The target was an aldolase from Elstera, with this sequence: MTKFEDRERAFEAHFALEQDQLFRAMVRRDKLFGLWAAERMGLPAAEADMYAKGLIDYDIEHPGDEDILERVADDLAARGVHADLPQLRVELDRLHAVAKSEILGQQA

The starting binder was this nanobody, numbered sequentially along its chain: QVQLQESGGGLVQPGGSLRLSCAASGSTDSILVMGWYRQPPGKQREWVATIVDDHGTRYADSVKGRFAISRDNAKNTVYLQMNDLKPEDTAVYYCNADTIRGESWGQGTQVTVSS

Predicted structure:
Amino acid sequence: MTKFEDRERAFEAHFALEQDQLFRAMVRRDKLFGLWAAERMGLPAAEADMYAKGLIDYDIEHPGDEDILERVADDLAARGVHADLPQLRVELDRLHAVAKSEILGQQA
Amino acid sequence: QVQLQESGGGLVQPGGSLRLSCAASGSTDSILVMGWYRQPPGKQREWVATIVDDHGTRYADSVKGRFAISRDNAKNTVYLQMNDLKPEDTAVYYCNADTIRGESWGQGTQVTVSS
């Protein structure tokens, strides 16, 4: 393999890794957000884990942050917990940053 | 806690096929995403493929059309079917799972594509 072919392959591998890391960060964010919401709903640990997994599945099937914010707002309301969409968005964005940091730190 | 065990590696001629297996055990209900990575000799680890339950599969461009990731939920096992293998596919292949409680890695299985 020539030097140009080696350099091209290295660039493509880094780009592909970055795309997978972005995807995994979204999944990690949704897990964190689901666990955060489950705690506010008072769910026991096993139910909290199931809720977080369900939220990930929902987000993948319904691309875009608005859908998961509305889903969580509805779920909180059903449990008698007040949820303000702007506040939920702030928390989601904070957890996205946490998730990205965790993914980049763990896959080094 | 999730434990991953790869198998199915070996020596194969160019153009050949292999199927890798990754058996998950322990707290397998906590698994969110599974995937395959590889480390070619003297190079950095590369992403190969990812699978999320029924929501689909993702592939690196270098393997798309030749490799297929699949899952047998009853056996908690993820497979990597590798077809039309090339010398540049030579690497240690690692299984990975991201779980509720963190990341888990397998020990790796060697794939060598050589005449």

Every structure and outcome here came from computed predictions of the interface, not from measurements of binding.

The first candidate carried D98W in the binder's CDR3, and the predicted effect was strongly negative. The aspartate had formed a salt bridge with target R28. With tryptophan there, the binder could not be placed reliably, perhaps because a bulky, neutral ring could not replace that charge pairing. The starting design remained the parent, meaning the best design so far.

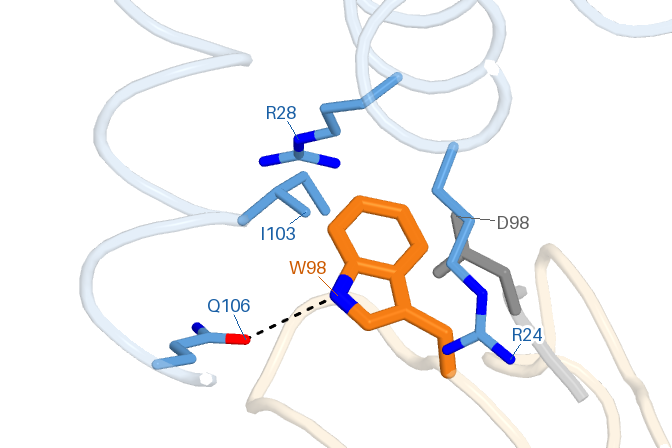
D98W is shown with the old side chain in gray, the new one in orange, and target R24, R28, I103 and Q106 in blue. Dashes in these pictures mark polar contacts in a single prediction; the text counts only contacts that most of the models share.

Next door, T99A had a negative predicted effect. Threonine had only grazed target K31, whereas alanine made a backbone hydrogen bond to it. However, binder I100 lost its own backbone bond to K31, and binder N96 its hydrogen bond to target R24, so the cost may have fallen on the surrounding loop.

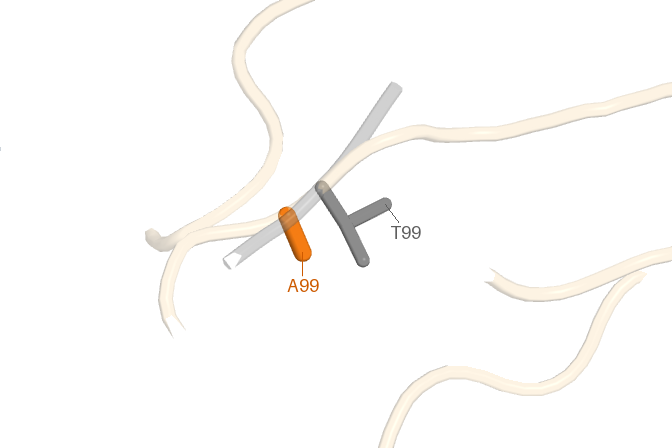
T99A is shown with no target residue close enough to draw.

For D29E, R58K and D98A together, the predicted effect was strongly negative. In the parent, D29 in CDR1 had made a backbone hydrogen bond to target K53, while R58 in CDR2 had paired with target D20 and rested against F23. No dependable pose emerged. Losing the acid at 98 again was a plausible cause, but it was not isolated.

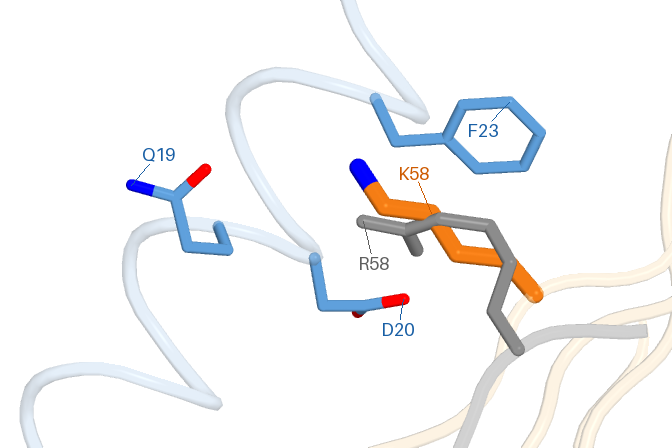
R58K appears beside target Q19, D20 and F23.

Combining V52W, R58W and I100G was also strongly negative in the prediction. Binder V52 had fitted against target F23 and I60, and binder I100 against target K31 and D49. Large rings may have crowded CDR2 while glycine stripped packing from CDR3, but there was no trustworthy pose to show it.

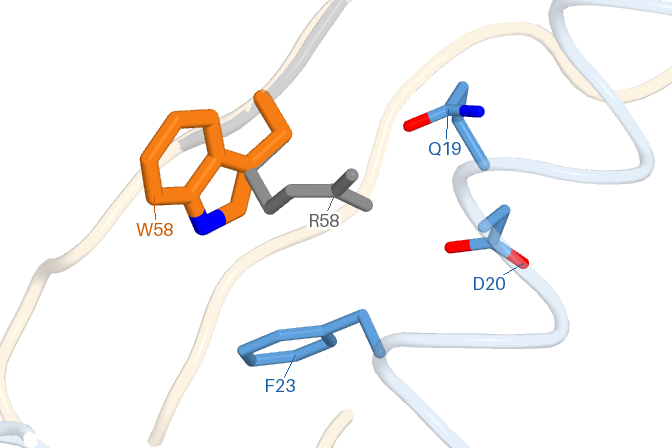
R58W is overlaid on the parent's pose, near target Q19, D20 and F23.

V52T with D53T, both in CDR2, gave a negative predicted effect. On paper, T53 looked attractive, replacing an acid near target D57 with a hydrogen bond to it. But the more polar T52 lost target I60 while keeping F23, which may have outweighed that gain.

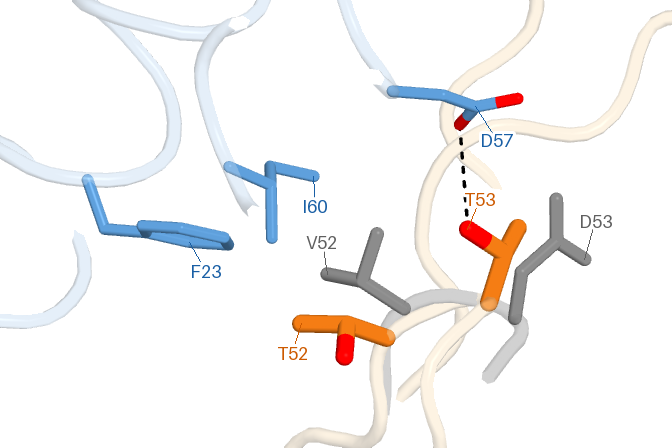
V52T and D53T are drawn with target F23, D57 and I60.

The prediction for G35N, V52I and R58K was negative. The binder shifted, and N35 in CDR1 gained a hydrogen bond to target R24. Meanwhile I52 missed target I60, and K58 only brushed target D20, giving up arginine's salt bridge there along with its contacts to Q19 and F23. Keeping the charge had not kept the interactions.

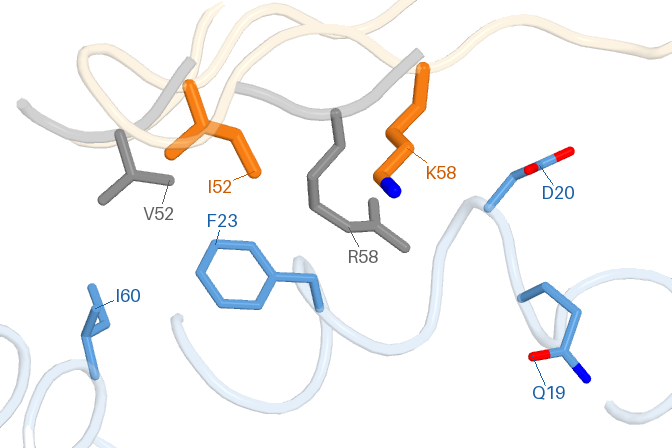
V52I and R58K appear with target Q19, D20, F23 and I60.

D29L, L32F and N96D had an essentially neutral predicted effect, and the parent stayed. In CDR1, L29 let go of target K53, while F32 covered target K31, K53 and I56 just as leucine had. D96 turned a hydrogen bond to target R24 into a salt bridge, but binder Y37 lost its bond to that arginine. Gains and losses apparently cancelled.

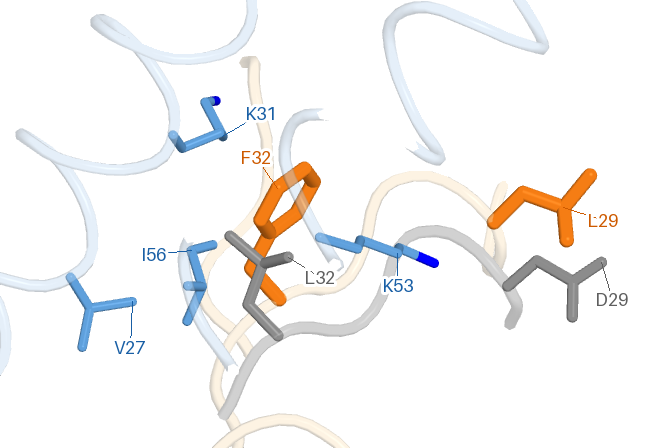
L32F and D29L are shown with target V27, K31, K53 and I56.

Then came G56Y in CDR2, and the predicted effect was positive. Glycine had made no lasting contact, whereas tyrosine lay against target F23 and I60. Covering this hydrophobic patch with a ring seemed to outweigh the loss of CDR1 contacts with target K53 and I56. This candidate became the parent.

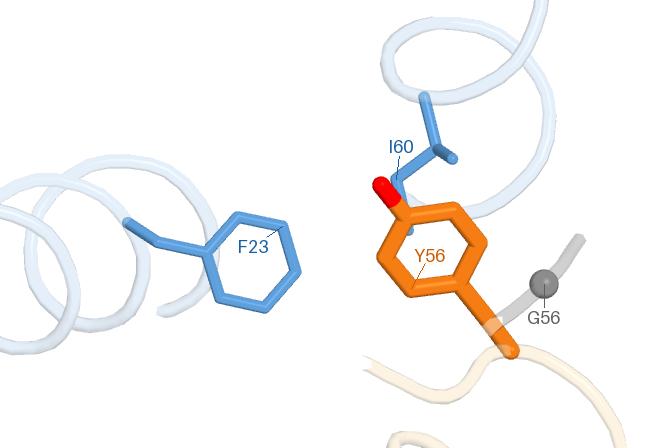
G56Y is drawn beside target F23 and I60.

At the same position, Y56R was negative in the prediction. Arginine formed a salt bridge with target D57 and still touched I60, but it left F23. Even with the CDR1 contacts returning, the new charge pair apparently did not repay the aromatic packing, so tyrosine stayed.

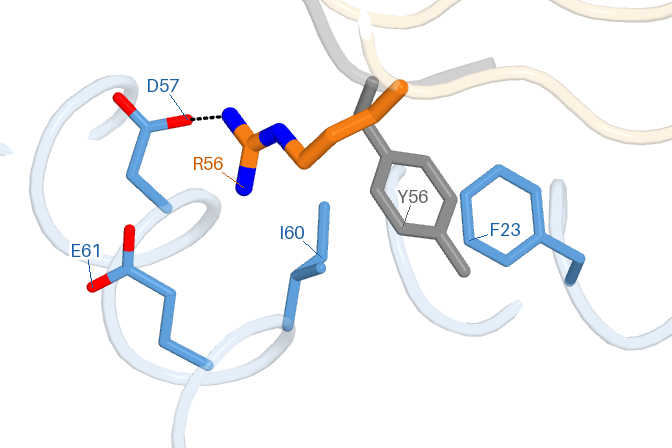
Y56R appears with target F23, D57, I60 and E61.

Pairing L32K with D98G produced a strongly negative predicted effect. In this parent, binder L32 had leaned on target R28 and K31, and binder D98 had paired with R28. The candidate found no convincing placement. Adding a positive charge and removing an acid beside those basic residues could both have contributed.

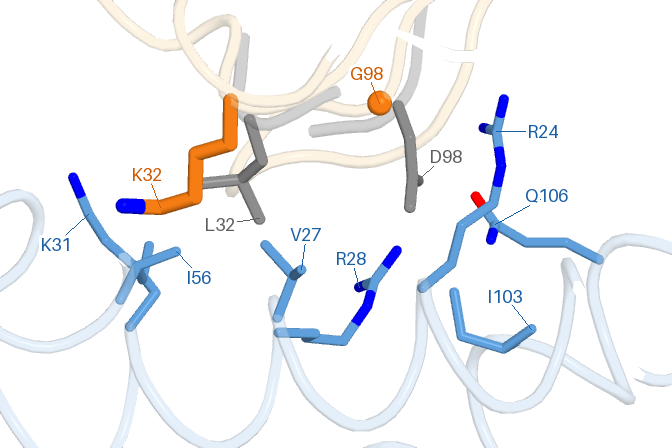
L32K and D98G are overlaid on the parent's pose, near target residues including R28, K31 and I56.

With V33L, D98E and I100M, the predicted effect was positive. The pose moved, and L33 in CDR1 stayed on target V27. The longer E98 reached target K31 as well as R28, while the flexible M100 lay along target K31, L35 and D49. CDR1 also regained target K53 and I56. No single change could take the credit, and all three entered the parent.

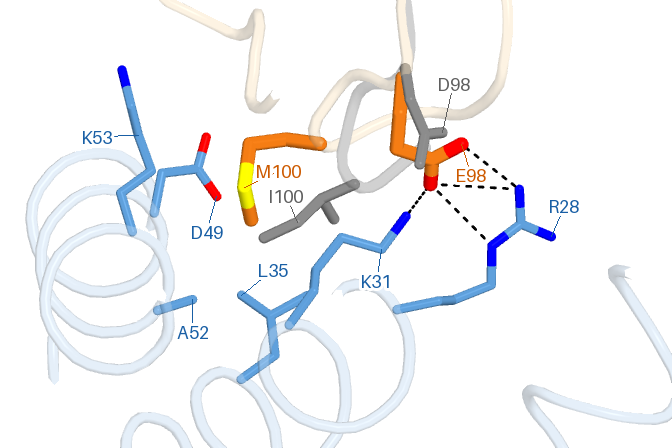
I100M and D98E are shown near target R28, K31, L35 and D49, with the old binder overlaid on the new pose.

T28V in CDR1 was about neutral in the prediction and was not kept. Neither side chain held a steady contact with the target, and a regained hydrogen bond from binder N96 to target R24 made no evident difference.

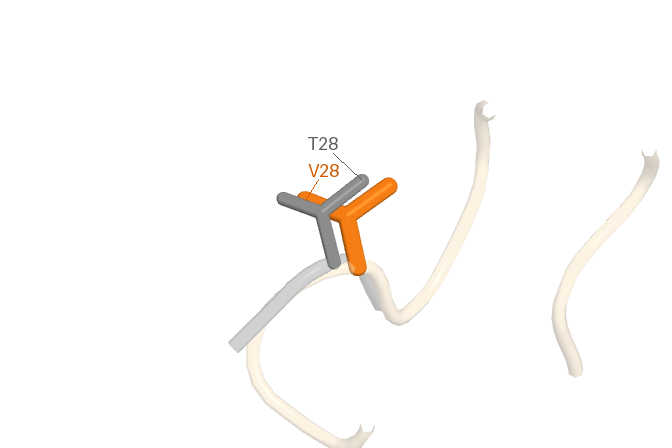
T28V is shown with no target residue within drawing range.

Y56F likewise had a neutral predicted effect. Phenylalanine covered target F23 and I60 as tyrosine had, suggesting that the ring did the work and the hydroxyl added little. The parent kept Y56.

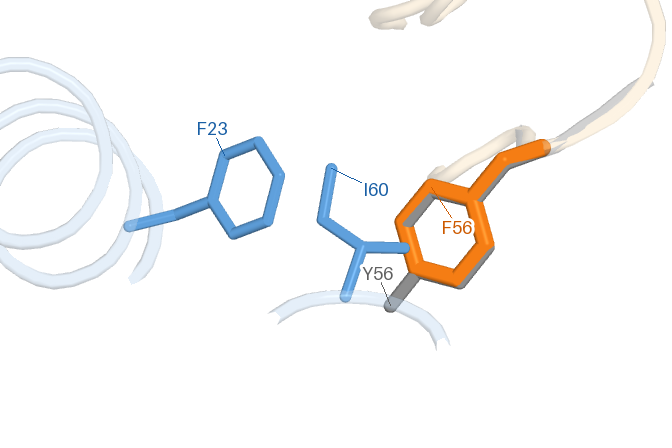
Y56F appears against target F23 and I60.

For T50I with R58N in CDR2, the predicted effect was negative. Isoleucine packed against target F23, which threonine had only skimmed. But the shorter N58 lost arginine's contact with that ring and its hydrogen bond to the backbone of target Q19. Framework packing on target A13 and D20 also slipped, so the losses may have exceeded the gain.

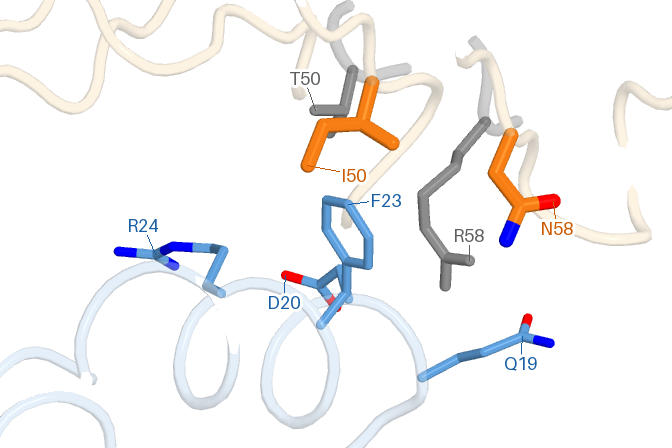
T50I and R58N are drawn with target Q19, D20, F23 and R24.

M34V in CDR1 and H55S in CDR2 together had a positive predicted effect. Neither position steadily touched the target before or after, so their own contacts did not explain it. Elsewhere, binder W47 gained packing on target L17, binder M100 reached target K53, and binder E103 paired with target R28, hinting at an indirect adjustment. Both changes were carried forward.

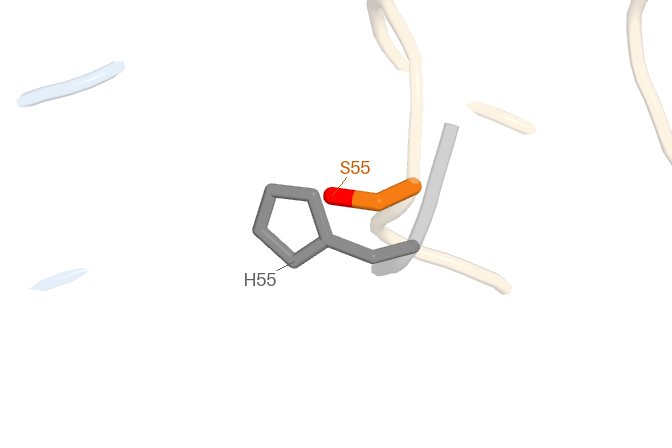
H55S is shown with no target residue near enough to include.

On its own, D53G in CDR2 was strongly negative in the prediction. The aspartate had sat near target D57, so you might have expected relief from charge repulsion. Instead, no reliable pose remained. The contacts did not account for this, although glycine may have loosened the loop.

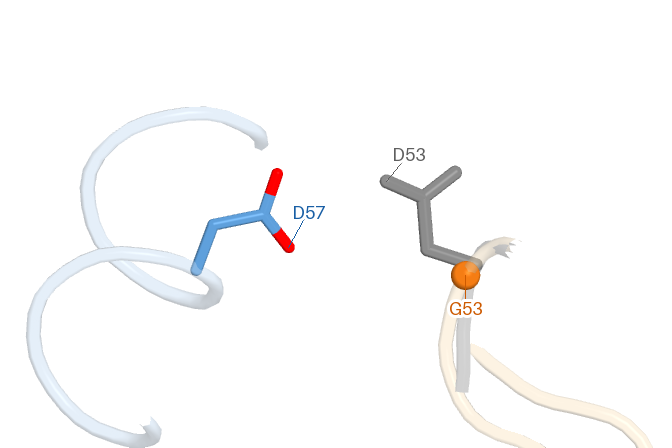
D53G is overlaid on the parent's pose beside target D57.

The predicted effect of L33Y with D53Y was negative. Y33 extended from target V27 onto F23 and R24, and Y53 replaced the like-charge encounter with packing on target D57. Binder W47 lost target L17, but otherwise the contacts offered little explanation. Touching more of the target had not been enough.

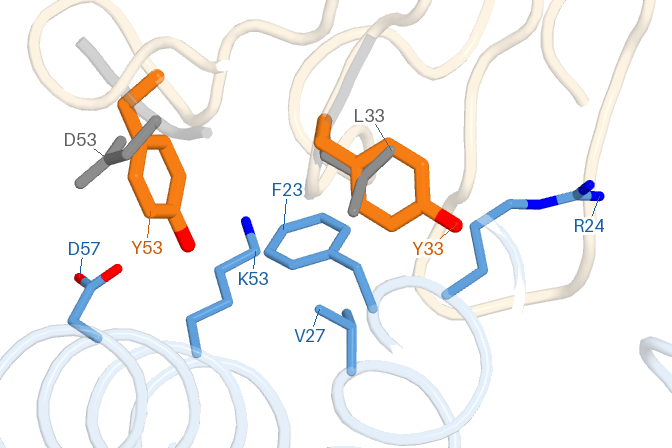
L33Y and D53Y appear with target F23, R24, V27, K53 and D57.

D53G returned alongside M100L and R101Y, with a negative predicted effect. G53 made no stable contact, and its neighbour V52 lost target I60. In CDR3, L100 no longer reached target L35, while Y101 traded a salt bridge with target D49 for a hydrogen bond and packing. Why this cost less than D53G alone was unclear.

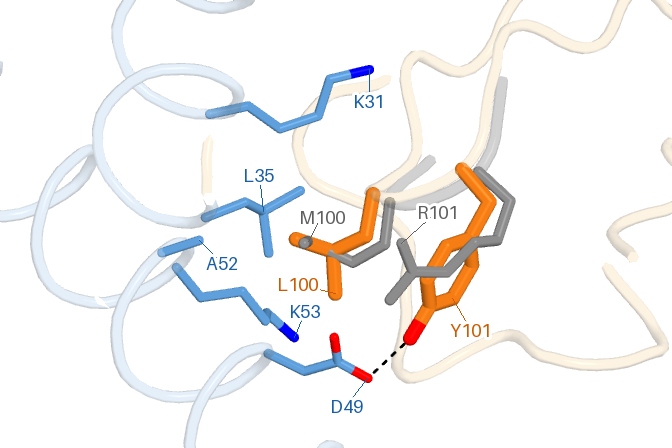
M100L and R101Y are drawn with target K31, L35, D49, A52 and K53.

For E98W, the predicted effect was strongly negative. Tryptophan lay against target R24, R28 and I103, but glutamate's salt bridges to target R28 and K31 were gone. As with D98W, bulk seemed a poor substitute for an acid facing this basic patch.

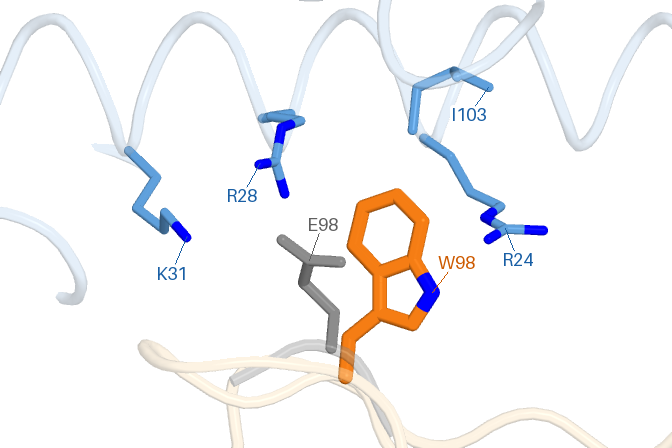
E98W appears among target R24, R28, K31 and I103.

So the best design overall carried V33L, M34V, H55S, G56Y, D98E and I100M. Their combined predicted effect relative to the start was strongly positive, and the interface was modelled with confidence. Its sequence was: QVQLQESGGGLVQPGGSLRLSCAASGSTDSILLVGWYRQPPGKQREWVATIVDDSYTRYADSVKGRFAISRDNAKNTVYLQMNDLKPEDTAVYYCNAETMRGESWGQGTQVTVSS

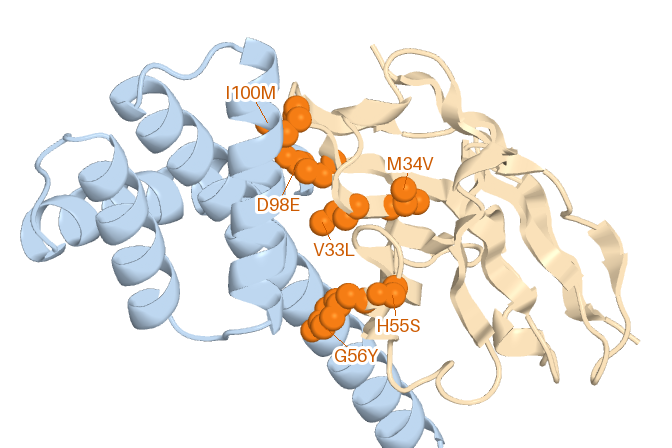
The whole final complex is shown with the target in pale blue, the binder in pale orange, and side chains that differ from the start as orange spheres.

What did this target want from a binder? The predictions favored an acid at binder position 98, facing target R28 and K31, with binder E103 also serving target R24 and R28. They favored an aromatic ring at binder 56, either tyrosine or phenylalanine, over target F23 and I60, supported by binder V52 and R58. The favored design also placed aliphatic L32, L33 and M100 across target V27, K31, L35, K53 and I56, and paired its R101 with target D49. Framework Y37 and W47 hydrogen-bonded to target D20, though neither was ever varied.

As for what to avoid, every candidate lacking the acid at binder 98 was strongly negative in the predictions. Glycine at binder 53 was disfavored, and no candidate replacing that aspartate helped, despite its nearby like charge. Replacements of binder V52 or R58 also fared poorly, although those always came with other changes.